# Reading a nanobody interface with a PqqD family protein

An aspartate sits among leucines in a helical stretch of our target, a PqqD family protein from Sphingomonadales, placing a negative charge right beside oily side chains. What should a nanobody offer such a surface?

Target sequence: MNLTDPITLSEDVVAREVGDETMLLDLASGTYFGLSTVGGRFWQFLEDGMSVTTARDRLLELFEVEAEELDADLTDLLGQLAQQGLIAVP

Starting nanobody: QVQLVESGGGLVQPGGSLRLSCAASGFNFGVSTMTWVRQAPGKGPEWIAVIRSDGTTYRTDSTKGRFTISRDNAKNTLYLQMTSLKPEDTALYYCAKISPLISGPAYRGPGTQVTVSS

That aspartate is target D73. The binder has 118 residues, including the loops CDR1, CDR2 and CDR3, and is numbered sequentially, not by an antibody scheme. Every structure and every effect on binding here is a computed prediction, not a measurement.

Each design makes one or two swaps in the parent sequence, meaning the best one so far. The first parent is the starting nanobody, which has no reliable placement on the target.

## The CDR1 and CDR3 loops

Design 1. How do V31K in CDR1 and L101Y in CDR3 look for binding?

Result: Poor; predicted binding deteriorates. The swaps add a positive charge and an aromatic ring, but neither this design nor its parent docks convincingly, so contacts cannot explain the decline. The parent sequence stays.

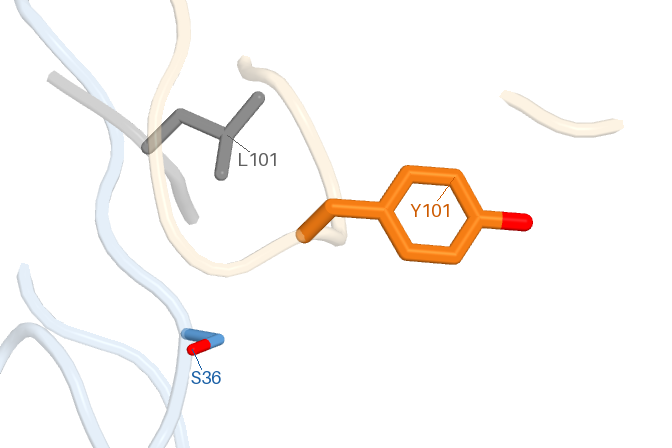
L101Y near target S36, with the old binder laid onto the new pose; close-ups show old side chains in gray, new ones in orange and target residues in blue. Dashes in these pictures mark polar contacts in a single prediction; the text goes by what most predictions agree on, which may be fewer bonds.

Design 2. Are L101P and Y107F, both in CDR3, harmful or helpful to the complex?

Result: Harmful, as modelled. Proline restricts the backbone and phenylalanine lacks tyrosine's hydroxyl, but with the placement still uncertain we cannot say whether either matters. Both swaps are dropped.

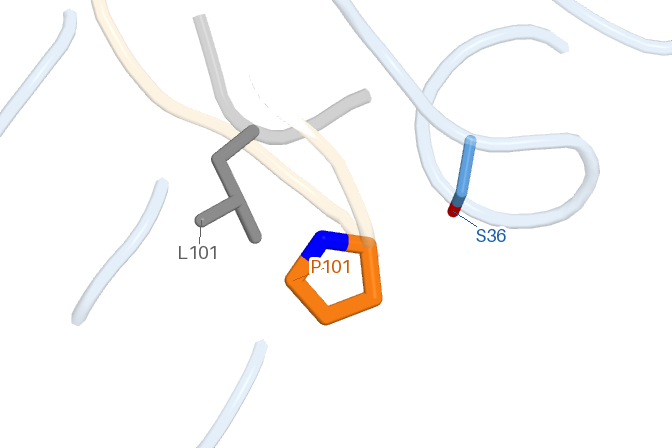
L101P near target S36, with the old binder laid onto the new pose.

Design 3. Do V31T in CDR1 and Y107R in CDR3 give better affinity than the parent sequence has?

Result: No, poorer predicted affinity. Both positions become more polar, and again there is no dependable interface to interpret. The starting nanobody remains the parent.

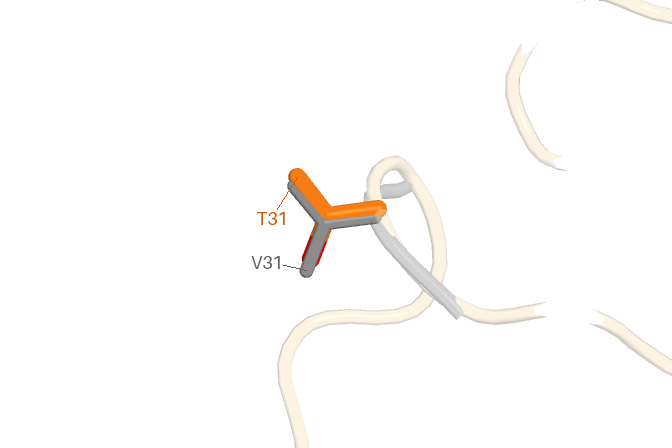
V31T, with the old binder laid onto the new pose and no target residue near enough to draw.

## Around the target's glutamates

Design 4. How do S53Y in CDR2 and P100L in CDR3 look for binding?

Result: Very promising; predicted binding improves greatly, and both swaps are carried forward. The binder now takes a definite position. Its Y53 rests against target E66 and hydrogen-bonds to it. Its L100 packs against target V65, E69, L70 and D73, while its backbone hydrogen-bonds to target S36 and D73.

Leucine offers a longer nonpolar side chain and a backbone NH that proline lacks, which plausibly helps seat the loop. The swaps arrive together, though, so neither earns sole credit.

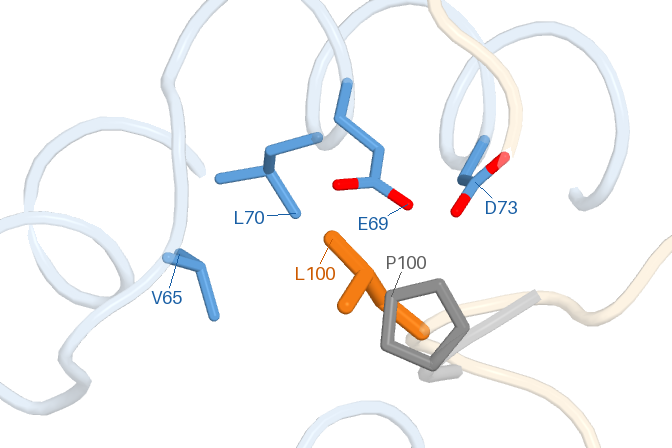
P100L with target V65, E69, L70 and D73.

Design 5. Are T33Y in the binder's CDR1 and R52V in its CDR2 harmful or helpful?

Result: Very harmful in the prediction, so neither is kept. In the parent, binder T33 hydrogen-bonds to target E69, and binder R52 forms a salt bridge, a pairing of opposite charges, with the same glutamate. With both partners replaced, the binder can no longer be placed reliably. This suggests that the glutamate is an anchoring point.

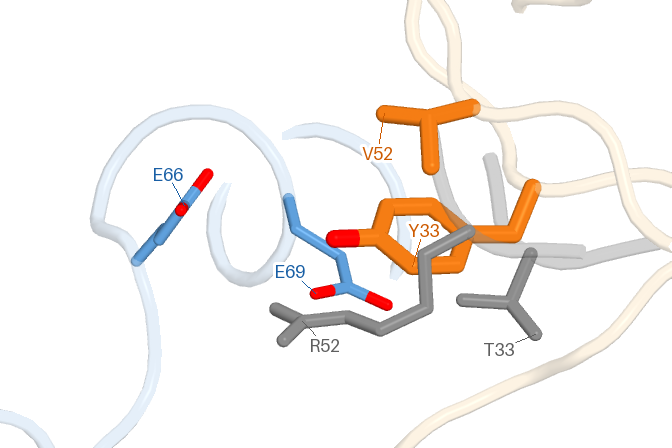
T33Y and R52V with target E66 and E69.

Design 6. Do Y53L in CDR2 and Y107G in CDR3 give better affinity than the parent has?

Result: Yes, better computed affinity, and this becomes the parent sequence. Binder L53 gives up the hydrogen bond to target E66 but lies against both E66 and E69; a glutamate's carbon stem can accept a nonpolar neighbour. Binder G107 loses tyrosine's hydrogen bonds to target D76 and Q80 and its packing against D76, while binder K97 gains a salt bridge to D76. A net gain need not mean that both swaps help.

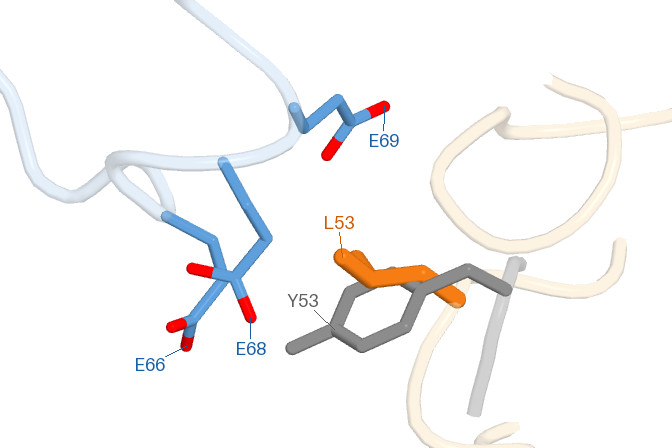
Y53L with target E66, E68 and E69.

Design 7. How do N28P in CDR1 and L53S in CDR2 look for binding?

Result: Poor; modelled binding weakens, and the parent stands. Binder position 28 only grazes target A72 with either residue. Serine at 53 merely brushes target E69, where leucine leans on two glutamates, so lost packing is a likely cost. Elsewhere, binder L100 gains contact with target D73, and binder K97 loses its bridge to target D76.

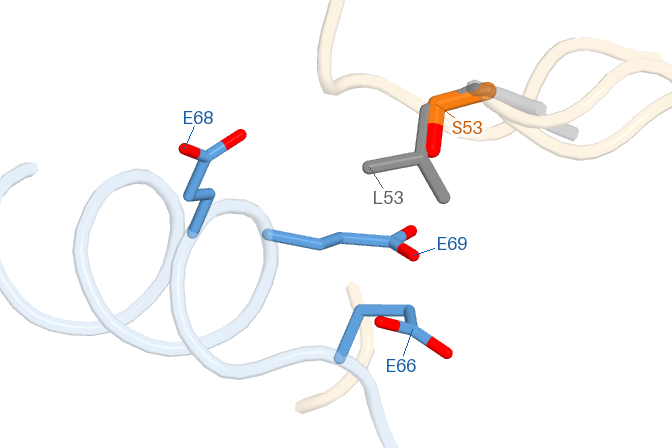
L53S with target E66, E68 and E69.

## The middle of CDR3, alongside CDR2

Design 8. Are the CDR3 swaps L100I and I102G harmful or helpful to the complex?

Result: Strongly harmful, by prediction, and both are discarded. Binder I100 keeps leucine's contacts and adds packing against target D73. Binder I102, however, covers target F33 and L77, whereas glycine only skims target G34, L35 and S36. Next door, binder S103 loses its hydrogen bonds to target E21 and the L35 backbone. The contacts point to the missing side chain at 102, though that swap is not tested alone.

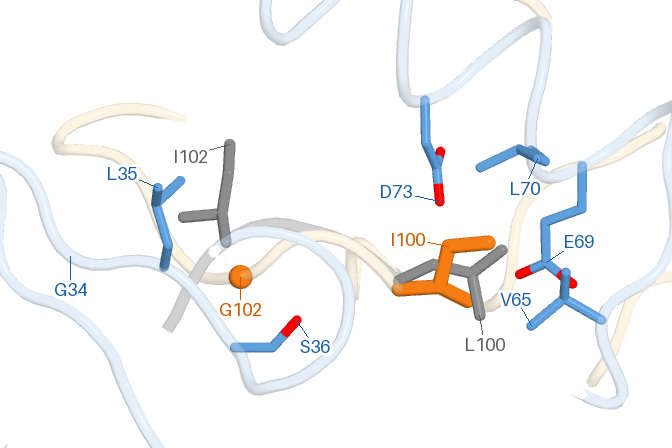
L100I and I102G with target G34, L35, S36, V65, E69, L70 and D73.

Design 9. Do S99G and L101I in CDR3 improve on the parent's affinity?

Result: No, far poorer predicted affinity. In the parent, which stays, binder S99 hardly meets target D73. Binder L101 nestles among target V38, G39, L70, D73, L74 and L77, with its backbone hydrogen-bonded to target S36. The new design has no trustworthy placement. Isoleucine branches closer to the backbone and may fit this pocket badly, or glycine may loosen the loop.

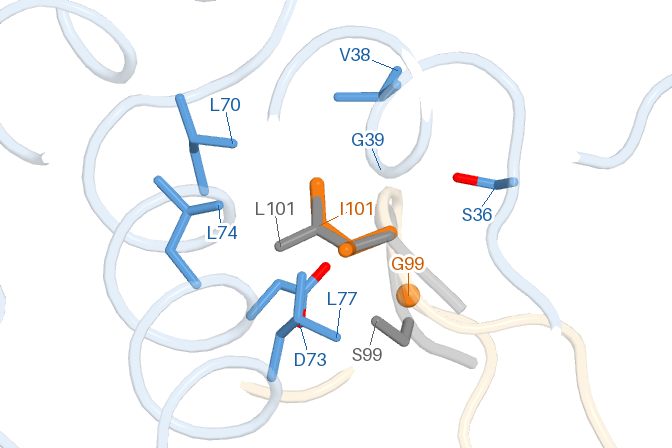
L101I and S99G with target S36, V38, G39, L70, D73, L74 and L77.

Design 10. How do L53K in CDR2 and S103A in CDR3 look for binding?

Result: Poor; binding is expected to deteriorate, so the parent is retained. Binder K53 forms salt bridges with target E66 and E68 but loses leucine's packing against E69. Binder A103 keeps the backbone hydrogen bond to target G34 and touches G34 and L35, but has no hydroxyl to bond with target E21 or the L35 backbone.

Binder L100 also gains packing against target D73, and the backbone of binder A106 bonds to target Q80. Perhaps these additions cannot repay the loss of serine's bonds, since surface salt bridges compete with water and often add little.

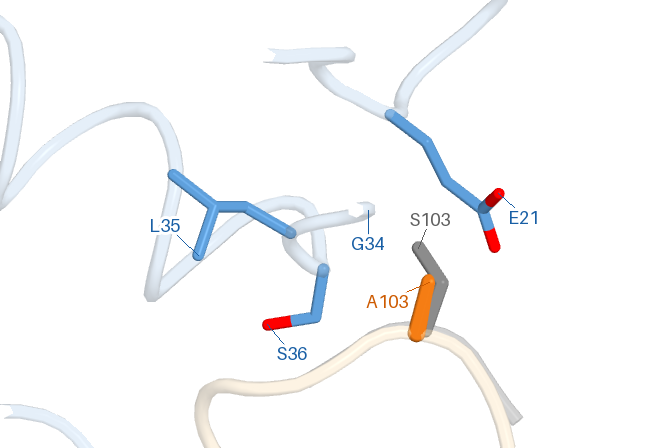
S103A with target E21, G34, L35 and S36.

Design 11. Are R52L in CDR2 and I98P in CDR3 harmful or helpful?

Result: Very harmful to the modelled complex, and neither goes forward. Leucine at binder position 52 loses the salt bridge to target E69 and finds no lasting contact in its place. Binder position 98 stays at the fringe of target D73. The lost charge pair is the visible explanation, although proline could also strain CDR3.

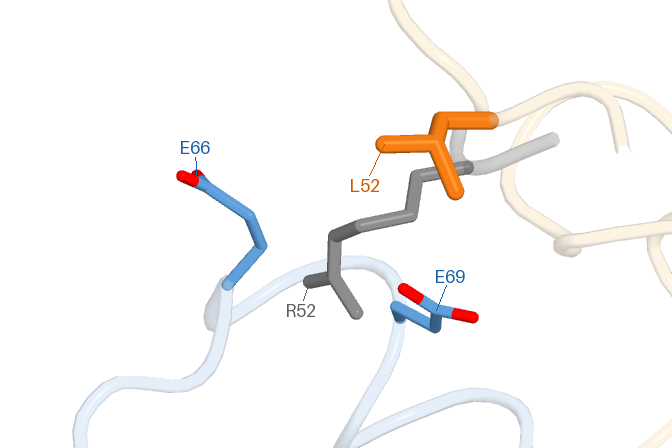
R52L with target E66 and E69.

## CDR3 along the target's helical face

Design 12. Does G107Y in CDR3 give better affinity than the parent sequence has?

Result: Yes, better predicted affinity, making this the new parent. Glycine has no stable contact, while the restored tyrosine lies against target D76 and hydrogen-bonds to D76 and Q80. That appears to outweigh the loss of binder K97's bridge to target D76. The sequence now differs from design 4 only by Y53L, so we can credit leucine with the gain in design 6.

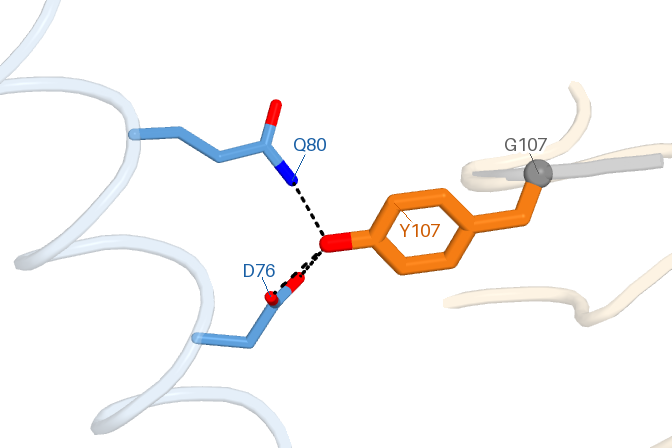
G107Y with target D76 and Q80.

Design 13. How does L100H in CDR3 look for binding?

Result: Very poor; computed binding falls sharply, and leucine stays. Histidine keeps the backbone bonds to target S36 and D73, still touches V65 and E69, and even adds a hydrogen bond to D73. Yet packing against target L70 disappears. Binder Y107 also loses its bond to target Q80, while binder K97 regains its bridge to target D76. Nonpolar fit seems to matter more here than an extra polar bond.

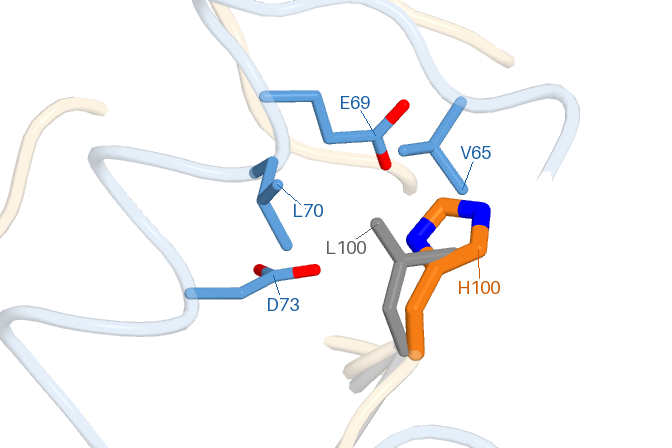
L100H with target V65, E69, L70 and D73.

Design 14. Is L101N in CDR3 harmful or helpful to the complex?

Result: Severely harmful, as predicted here, and the swap is rejected. Leucine fills the pocket lined by target V38, L70, L74 and L77; with asparagine, the binder has no dependable position. The two are similar in size, so the likely problem is burying a polar amide among oily side chains.

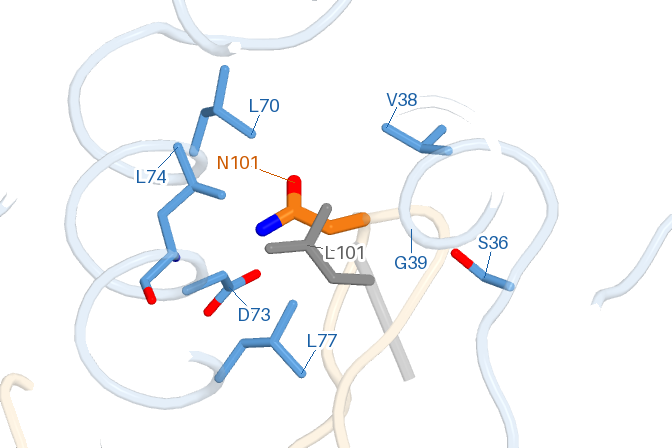
L101N laid onto the earlier design's pose, with target S36, V38, G39, L70, D73, L74 and L77.

Design 15. Do L53I in CDR2 and S99D in CDR3 improve on the parent's affinity?

Result: No, much poorer expected affinity, so the parent holds. Binder I53 meets target E66 and E69 as leucine does. Binder D99 presses against target D73, which serine only grazes, and brings a negative charge close to both D73 and D76. Binder Y107 also loses its bond to target Q80. Charge repulsion is the likeliest cause, though the paired swaps leave this unproven.

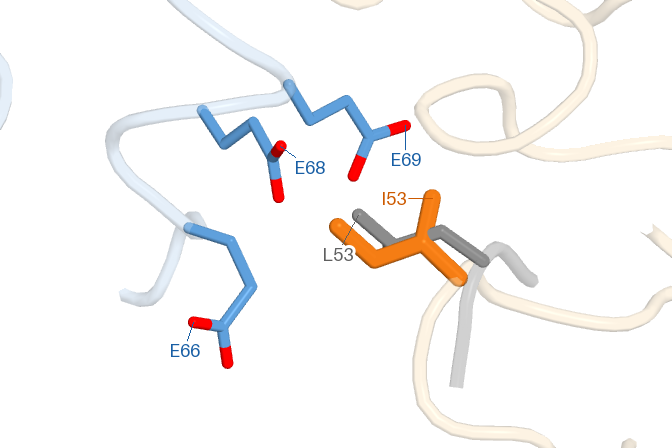
L53I with target E66, E68 and E69.

## Beside the target's strands

Design 16. How do L101A and S103T in CDR3 look for binding?

Result: Very poor; predicted binding drops steeply, and both swaps are set aside. Binder A101 retains a backbone bond to target S36 but none of leucine's packing. Binder T103 touches target G34 and L35 without any of serine's hydrogen bonds. The binder shifts, and its Y107 loses the bond to target Q80. An emptied pocket and a disturbed strand contact may both contribute.

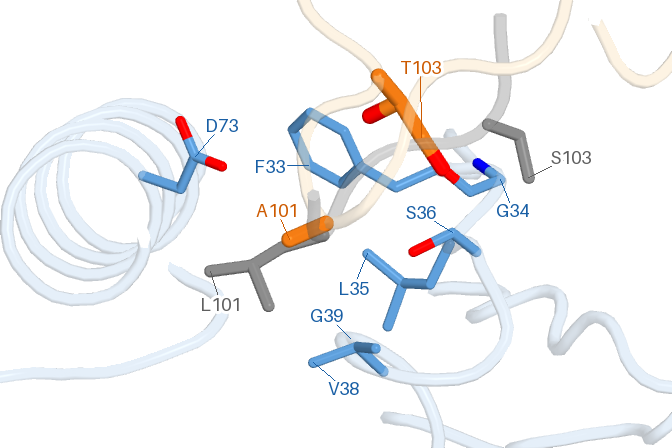
L101A and S103T with target F33, G34, L35, S36, V38, G39 and D73.

Design 17. Are R52F in CDR2 and S103F in CDR3 harmful or helpful?

Result: Very harmful in the model, leaving the parent unchanged. Binder F52 loses arginine's bridge to target E69 and makes no consistent contact. Binder F103 keeps the backbone bond to target G34 and rests against E21, but forfeits the hydrogen bonds to E21 and the L35 backbone. Aromatic bulk appears a poor substitute for these polar partners.

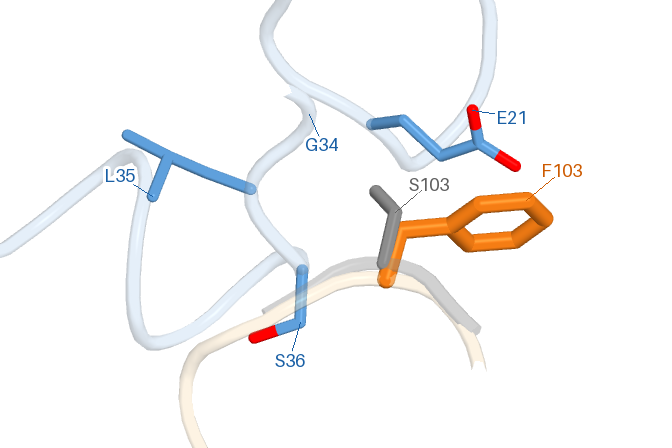
S103F with target E21, G34, L35 and S36.

## The whole interface

The overall best is design 12. It differs from the start only by S53L and P100L, yet its predicted binding is far better and its interface is modelled with confidence.

Final sequence: QVQLVESGGGLVQPGGSLRLSCAASGFNFGVSTMTWVRQAPGKGPEWIAVIRLDGTTYRTDSTKGRFTISRDNAKNTLYLQMTSLKPEDTALYYCAKISLLISGPAYRGPGTQVTVSS

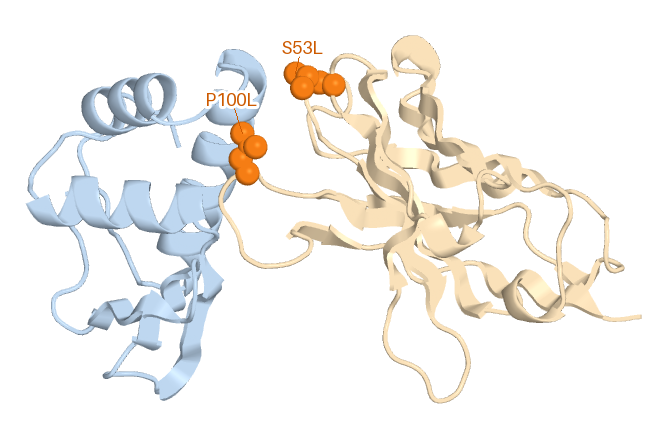
The whole final complex, with the target in pale blue, the binder in pale orange and the side chains changed by S53L and P100L as orange spheres.

So what does this target want? The predictions favor a nonpolar run in CDR3: L100 against target V65 and L70, L101 in the pocket of target V38, L70, L74 and L77, and I102 over target F33 and L77. Backbone hydrogen bonds to target S36 and D73 secure this run.

Around it, they favor specific polar partners. The binder's small S103 bonds to target E21 and the strand backbone, its Y107 bonds to target D76 and Q80, and its K97 pairs with target D73. Binder R52 and T33 hold target E69, while leucine at binder position 53 lies against target E66 and E69 and is preferred over tyrosine.

Single swaps argue against histidine at binder position 100, asparagine at 101 and glycine at 107. With less certainty, paired swaps advise against reshaping L101, stripping the side chain from 102, replacing S103, removing the positive charge at 52, or placing an acid at 99 beside the target's aspartates.